The binder covered a surface of UPF0102 protein CG405_02295, from Bifidobacteriaceae, where strands, helices and loops formed a hydrophobic patch with charged side chains at its edges. All structures and effects described here were computed by structure prediction, and none was measured.

Target sequence: MTYKQNEYYTDDVGLKEEILNRIAEIEVELCDFSIPNKTIGNLGEEYASLKLILKNWILLDRNWHSRFGELDVVMMDPFGRIVFIEVKTRRSVRFGTPLEAVTNEKCLKTHKAGFKWLDEHNFFKHRKIRFDVVSILISKDKNIQLRHILGAF

Starting binder sequence: MYAPKNEKEAKKLAELLKEADKLIKKMVKKLKKEGASEEEIERVIEKINDAYVRIYKKLVKEEEEEEEEEQ

Here is the predicted structure of the unmutated complex.
């Protein structure tokens, strides 16, 4: 689903209903294990973004790339902070993750990408920043667990 | 969903948030002097930022409607 403002109501009630409907659609897709894992990553990022928009966060950017690293989601929280969010979407409780073993290296790449993003969006340069993780775990029981870890790195 | 579509929109959001910061600083100082709880202070900050974000969204929508009418 693309983020096109022209297709949505601008009052809070109508927009909230559109977001909830899209979330429900994504939940169906995340639980459909015939959909390739590559696709669920993008769905997970959209899912996390929509859940936070319901909490009055503002989406600023997605899938931003630099030569130092990439940013999954960039948002503004209700306190005016710029928050760089890494979204991890996984199916099955069997996912132990070797990626956690190299977290410090990933942290450095993400921090460099975040500071580069701020450099290119200099009008935000005085905002406080934070780096978060959103973990989305989808079980075969069609159970979706979302954990938002503030300041995770 | 409400990602700024271009640099102009992102700059407008940043400018509005700078104005929100000025009001927030004044209100937090007043609330602390009055002995407000941390939760009350946080709620006021959220309300102020939300108000400015709503102004931003309204301005962006009005500009889009004007551009569509000119076409």
């Amino acid at each position: 689903m693309t983020y096109k403002q022209n297709e949505y109501y601008t009052d809070d009630v109508g927009l909230k209903e559109e977001i909830l409907n899209r979330i429900a659609e994504i939940e169906v897709e995340l639980c459909d294990f015939s959909i390739p894992n590559k696709t669920i990553g993008n769905l997970g990022e959209e899912y996390a973004s929509l859940k936070l928009i319901l909490k009055n966060w503002i989406l600023l950017d997605r899938n931003w790339h630099s030569r130092f690293g990439e940013l999954d989601v960039v948002m503004m929280d209700p306190f005016g902070r710029i928050v760089f969010i890494e979204v991890k979407t996984r199916r099955s409780v069997r996912f132990g993750t070797p990626l956690e073993a190299v977290t410090n290296e990933k942290c450095l790449k993400t921090h460099k990408a975040g500071f580069k993003w701020l450099d290119e969006h200099n009008f935000f340069k005085h905002r406080k920043i934070r780096f978060d993780v959103v973990s989305i775990l989808i079980s075969k029981d069609k159970n979706i667990q979302l954990r938002h870890i503030l300041g995770a790195f | 969903m409400y990602a700024p579509k271009n640099e102009k929109e992102a700059k407008k959001l940043a400018e509005l948030l700078k104005e929100a910061d000025k009001l927030i600083k004044k209100m937090v100082k007043k609330l602390k002097k009055e002995g407000a709880s941390e939760e009350e202070i946080e709620r006021v900050i959220e309300k102020i930022n939300d108000a400015y974000v709503r102004i931003y969204k309204k301005l962006v929508k009005e500009e889009e409607e004007e551009e569509e009418e000119e076409q």

The 71-residue binder had an N-terminal loop and two helices. Each design introduced replacements into the parent sequence, the best found up to that point, and was compared with it.

## Design 1: Y2E, L13I and K61R

With Y2E, L13I and K61R, binding was expected to decrease sharply. In the parent, loop residue Tyr2 rested on target Leu15, Leu13 grazed target Ile58, Leu60 and Phe124, and Lys61 had no lasting partner. Glutamate suits a leucine neighbour poorly, but the variant could not be placed reliably, and no replacement could be singled out.

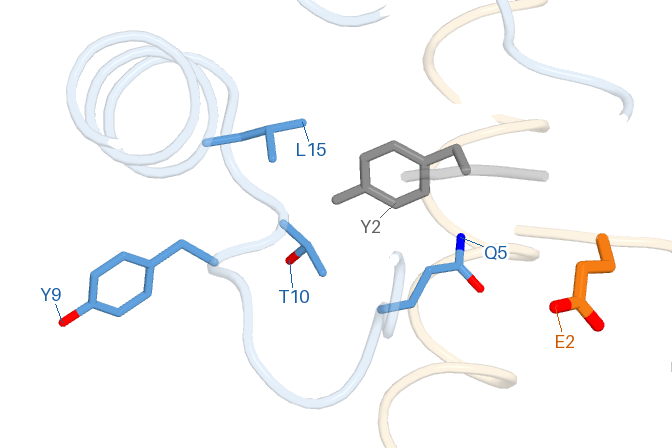
Y2E overlaid on the parent pose near target Tyr9 and Leu15, with the old side chain gray, the new one orange and target residues blue. Each close-up shows one of several predicted models, with close polar atoms joined by dashes; the text goes by what most predictions agree on, which may be fewer bonds.

## Design 2: L17F

The L17F variant's predicted grip was looser than before. Leu17, in the binder's first helix, had lain against target Met76. Phenylalanine is also hydrophobic, though larger and flatter; with the variant's position uncertain, the contacts did not explain the loss.

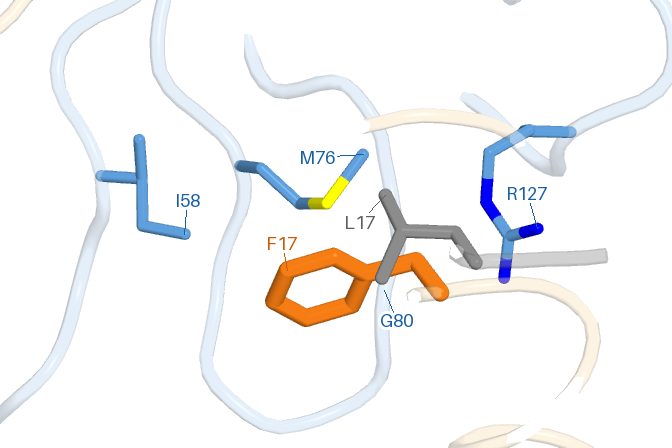
L17F beside target Ile58, Met76 and Arg127.

## Design 3: P4E

Introducing P4E greatly decreased predicted affinity. Binder Pro4 had rested on target Leu60, and no dependable pose remained without it. Proline probably supplied both a nonpolar surface and a stiffer loop, neither of which glutamate offers.

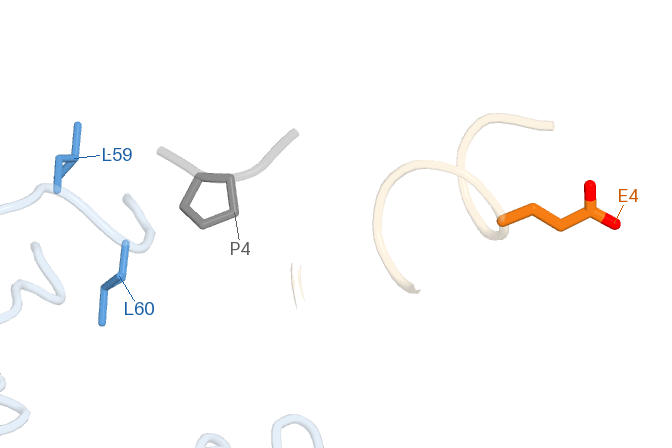
P4E overlaid on the parent pose beside target Leu59 and Leu60.

## Design 4: Y2H, P4G and K11N

For Y2H, P4G and K11N together, binding was expected to fall steeply. The original side chains had touched target Leu15, Leu60 and Phe123, respectively. Each replacement offered less nonpolar surface, and glycine may have loosened the loop, although the uncertain pose left their roles unresolved.

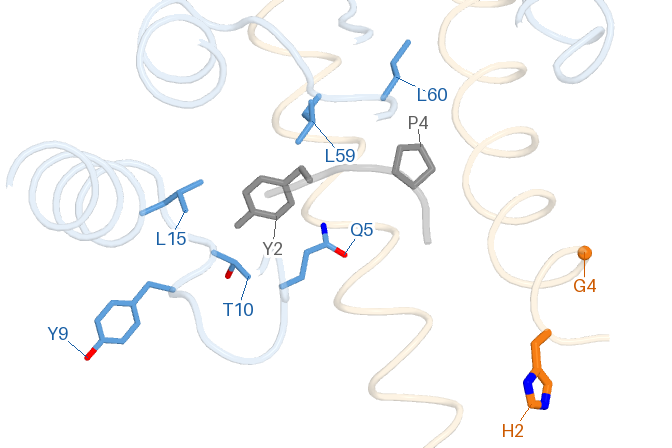
Y2H and P4G overlaid on the parent pose near target Leu15, Leu59 and Leu60.

## Design 5: N49D

The N49D variant's modelled grip was far looser. Asn49, in the binder's second helix, had hydrogen-bonded to the backbone of target Pro78. Aspartate has a similar shape but cannot donate to a carbonyl oxygen, a likely reason the variant found no convincing pose.

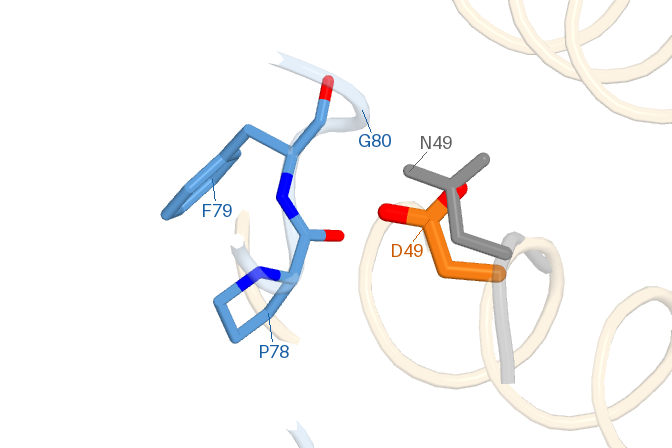
N49D overlaid on the parent pose beside target Pro78 and Phe79.

## Design 6: Y2T, E46M and V60S

Introducing Y2T, E46M and V60S decreased predicted affinity. Binder Tyr2 had met target Leu15, Glu46 had lain on target Pro78 and Phe79, and Val60 had no regular contact. Methionine suits such nonpolar rings in principle, while threonine offers less surface than tyrosine. Without a trustworthy pose, the cause stayed unclear.

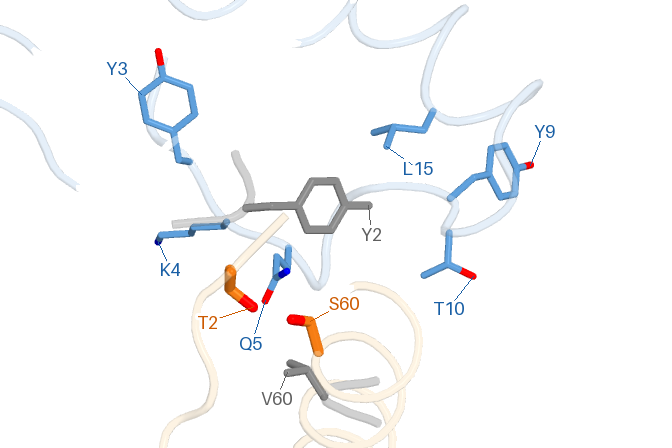
Y2T and V60S overlaid on the parent pose near target Tyr3, Tyr9 and Leu15.

## Design 7: E7R, L13H and E46W

With E7R, L13H and E46W, binding was expected to weaken. The replacements reversed a charge that had lain against target Phe123, put a polar ring near target Ile58 and Leu60, and added bulk at a position facing target Pro78 and Phe79. Any might have interfered, but the model was too uncertain to tell.

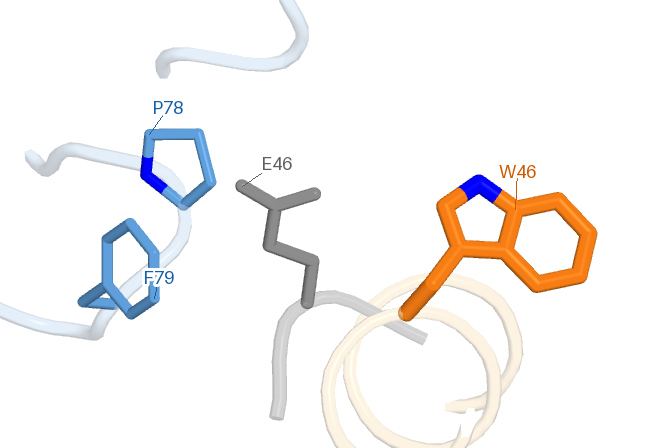
E46W overlaid on the parent pose beside target Pro78 and Phe79.

## Design 8: L17Y and E64D

The predicted grip of the L17Y, E64D variant was much looser. Tyrosine brought a hydroxyl-bearing ring to the position facing target Met76, while aspartate, which favours helices less than glutamate, replaced a residue with no stable contact. No reliable pose distinguished these effects.

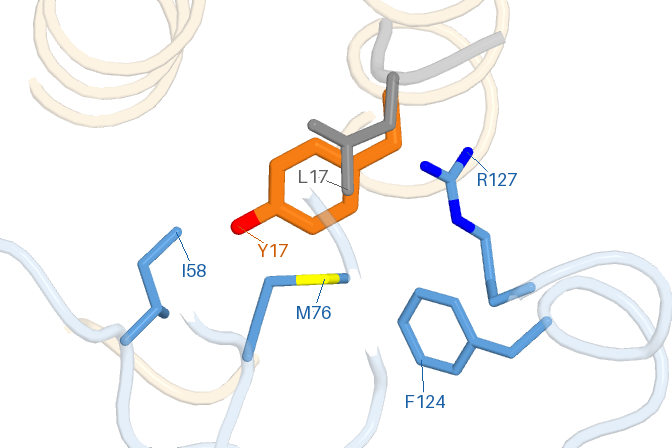
L17Y overlaid on the parent pose near target Met76, Phe124 and Arg127.

## Design 9: K57A

Introducing K57A increased predicted affinity, and this design became the parent sequence. Neither lysine nor alanine at this second-helix position held a target contact. The binder shifted, and its Tyr2 left target Leu15. Alanine may have helped the helix settle, but the contacts did not account for the gain.

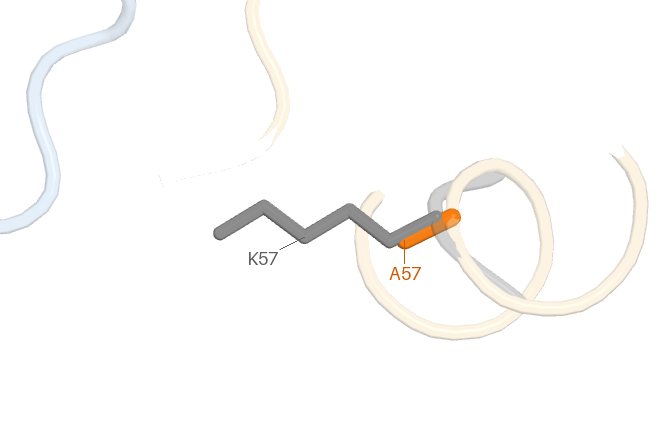
K57A, with no target residue close enough to draw.

## Design 10: E65K

With E65K, binding was expected to stay about level, and the parent was retained. Position 65, late in the binder's second helix, had no persistent partner with either charge, which probably explained its indifference.

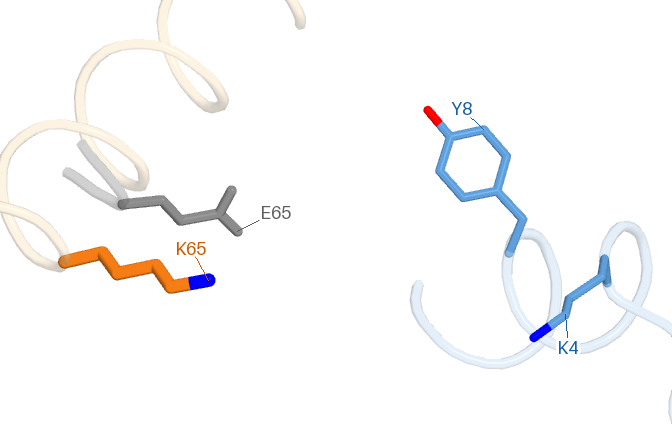
E65K with target Lys4 and Tyr8.

## Design 11: A10G and E65P

The A10G, E65P variant's computed grip was far looser, and its placement was unreliable. Binder Ala10 had nestled against target Phe123 and Phe124, whereas Glu65 had no steady contact. Glycine removed the packing methyl group, and both glycine and proline tend to destabilize helices, so either could have been responsible.

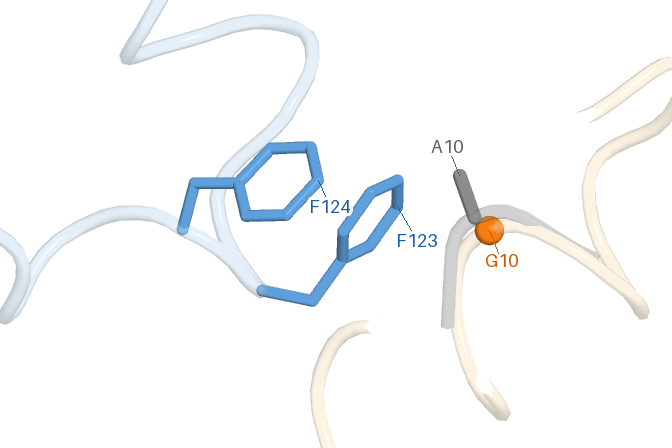
A10G overlaid on the parent pose beside target Phe123 and Phe124.

## Design 12: E38Q, E46L and E70K

Introducing E38Q, E46L and E70K greatly increased predicted affinity, and all were carried forward. Binder Leu46 covered target Pro78 and Phe79 as glutamate had, but without a charge against their nonpolar rings. Positions 38 and 70 made no lasting contact before or after.

Leucine was thus a plausible contributor, although the other replacements also made the binder less negative. Hydrophobicity at 46 did not guarantee a gain, since methionine and tryptophan had appeared in poorer combinations.

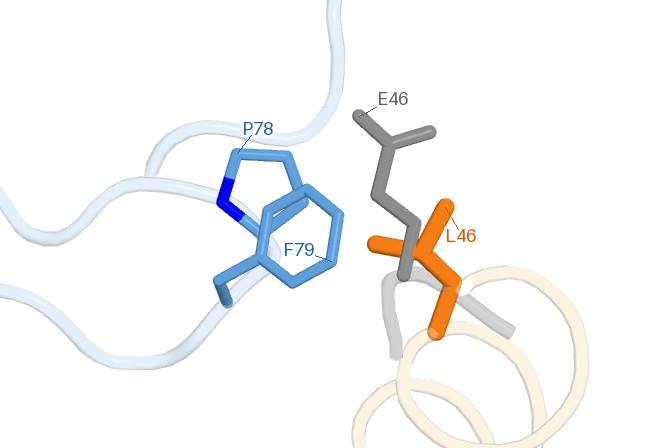
E46L beside target Pro78 and Phe79.

## Design 13: P4Q, L17F and K58R

With P4Q, L17F and K58R, binding was expected to drop markedly. Binder Pro4 and Leu17 had contacted target Leu60 and Met76, while Lys58 had no consistent partner. The pose became uncertain, as with every earlier loss of Pro4, but L17F had also been unfavourable alone, so the blame could not be assigned.

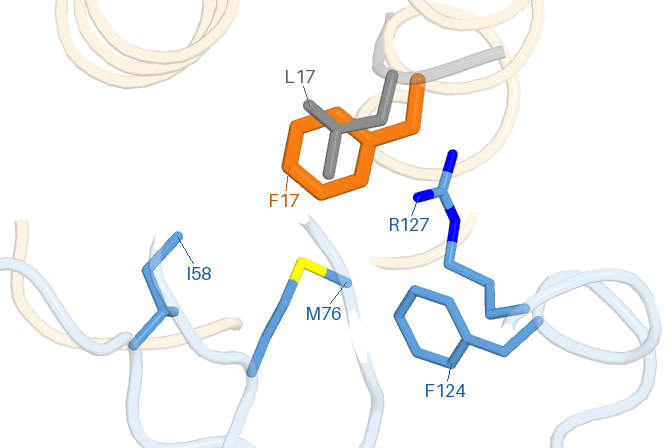
L17F overlaid on the parent pose near target Ile58, Met76 and Arg127.

## Design 14: E9Q and A10K

The E9Q, A10K variant's predicted grip was tighter, making it the new parent sequence. Binder Ala10 had touched target Phe123. Lys10 packed against target His121, Phe123 and Phe124, formed a salt bridge with Asp61, and hydrogen-bonded to His121 and the Leu60 backbone. Its hydrocarbon stem suited the rings, while its charged tip reached polar partners.

Binder Glu7 left target Phe123 and hydrogen-bonded to His121, though it now lay near the like charge of target Asp61. Position 9 had no steady contact in either form. Lys10 was the likelier source of the gain, but was never tested alone.

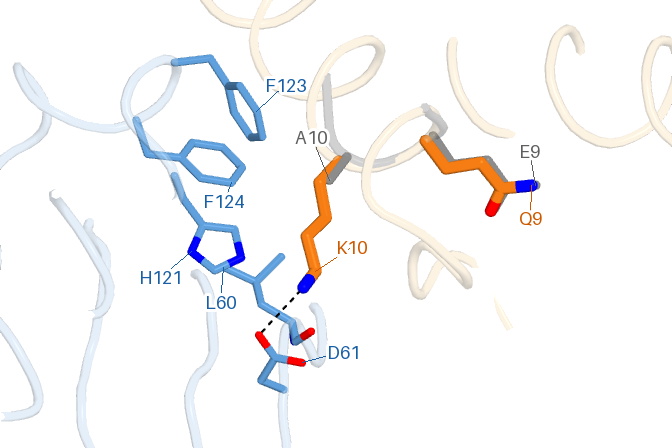
A10K and E9Q with target Leu60, Asp61, His121, Phe123 and Phe124.

## Design 15: K18I, E42Y and R54Q

Introducing K18I, E42Y and R54Q sharply decreased predicted affinity. Binder Lys18 had brushed target Phe123 and Arg127, whereas isoleucine brushed only Arg127. Tyr42 lay on target Phe79, as glutamate had. Neutral Gln54 lost the salt bridge that arginine had made with target Asp12, the most evident explanation, though not an isolated one.

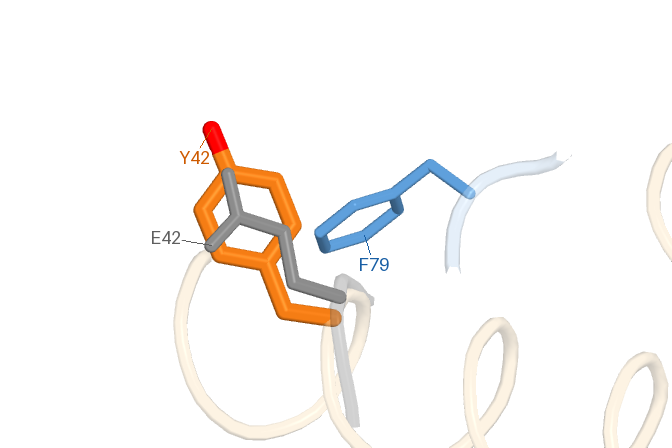
E42Y beside target Phe79.

## Design 16: L17F and E66K

With L17F and E66K, binding was expected to remain about level, so neither was kept. Binder Phe17 preserved the contact with target Met76 and also reached Gly80 and Arg127; position 66 had no regular partner either way. The ring could therefore fit in this background, unlike the outcome in design 2, but its extra contacts brought no evident benefit.

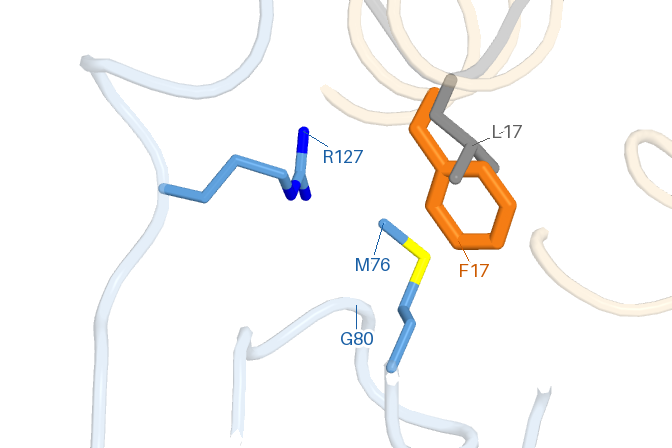
L17F beside target Met76, Gly80 and Arg127.

## What the predictions favoured

The best sequence overall was design 14, carrying E9Q, A10K, E38Q, E46L, K57A and E70K. Its interface was modelled with confidence, and its predicted binding far exceeded that of the starting binder.

Final binder sequence: MYAPKNEKQKKKLAELLKEADKLIKKMVKKLKKEGASQEEIERVILKINDAYVRIYAKLVKEEEEEEEEKQ

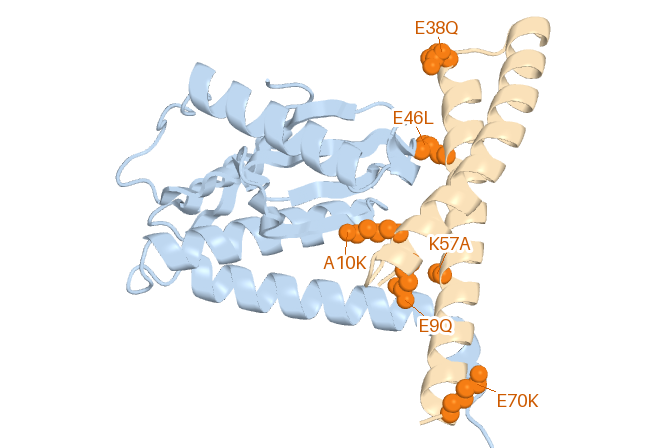
The final complex, with the target pale blue, the binder pale orange and side chains differing from the start as orange spheres.

The predictions favoured nonpolar side chains over the hydrophobic patch: binder Pro4 on target Leu60, Leu13 and Val53 on Ile58, Ala14 on Phe123 and Phe124, Leu17 on Met76, and Ile45 and Leu46 at the Pro78–Phe79 loop. Beside that loop, they favoured a hydrogen-bond donor, binder Asn49.

Complementary charges lined the edges. Binder Lys10 crossed the target's aromatic rings to reach Asp61, while binder Asp21, Arg54 and Lys61 paired with target Arg127, Asp12 and Asp11, respectively. Several of these contacts were never tested individually.

The predictions argued most directly against replacing Pro4 with an acidic residue or putting aspartate at 49. On less direct evidence, they also discouraged neutralizing Arg54 and placing glycine or proline in the helices, and they showed no advantage in an aromatic ring at 17.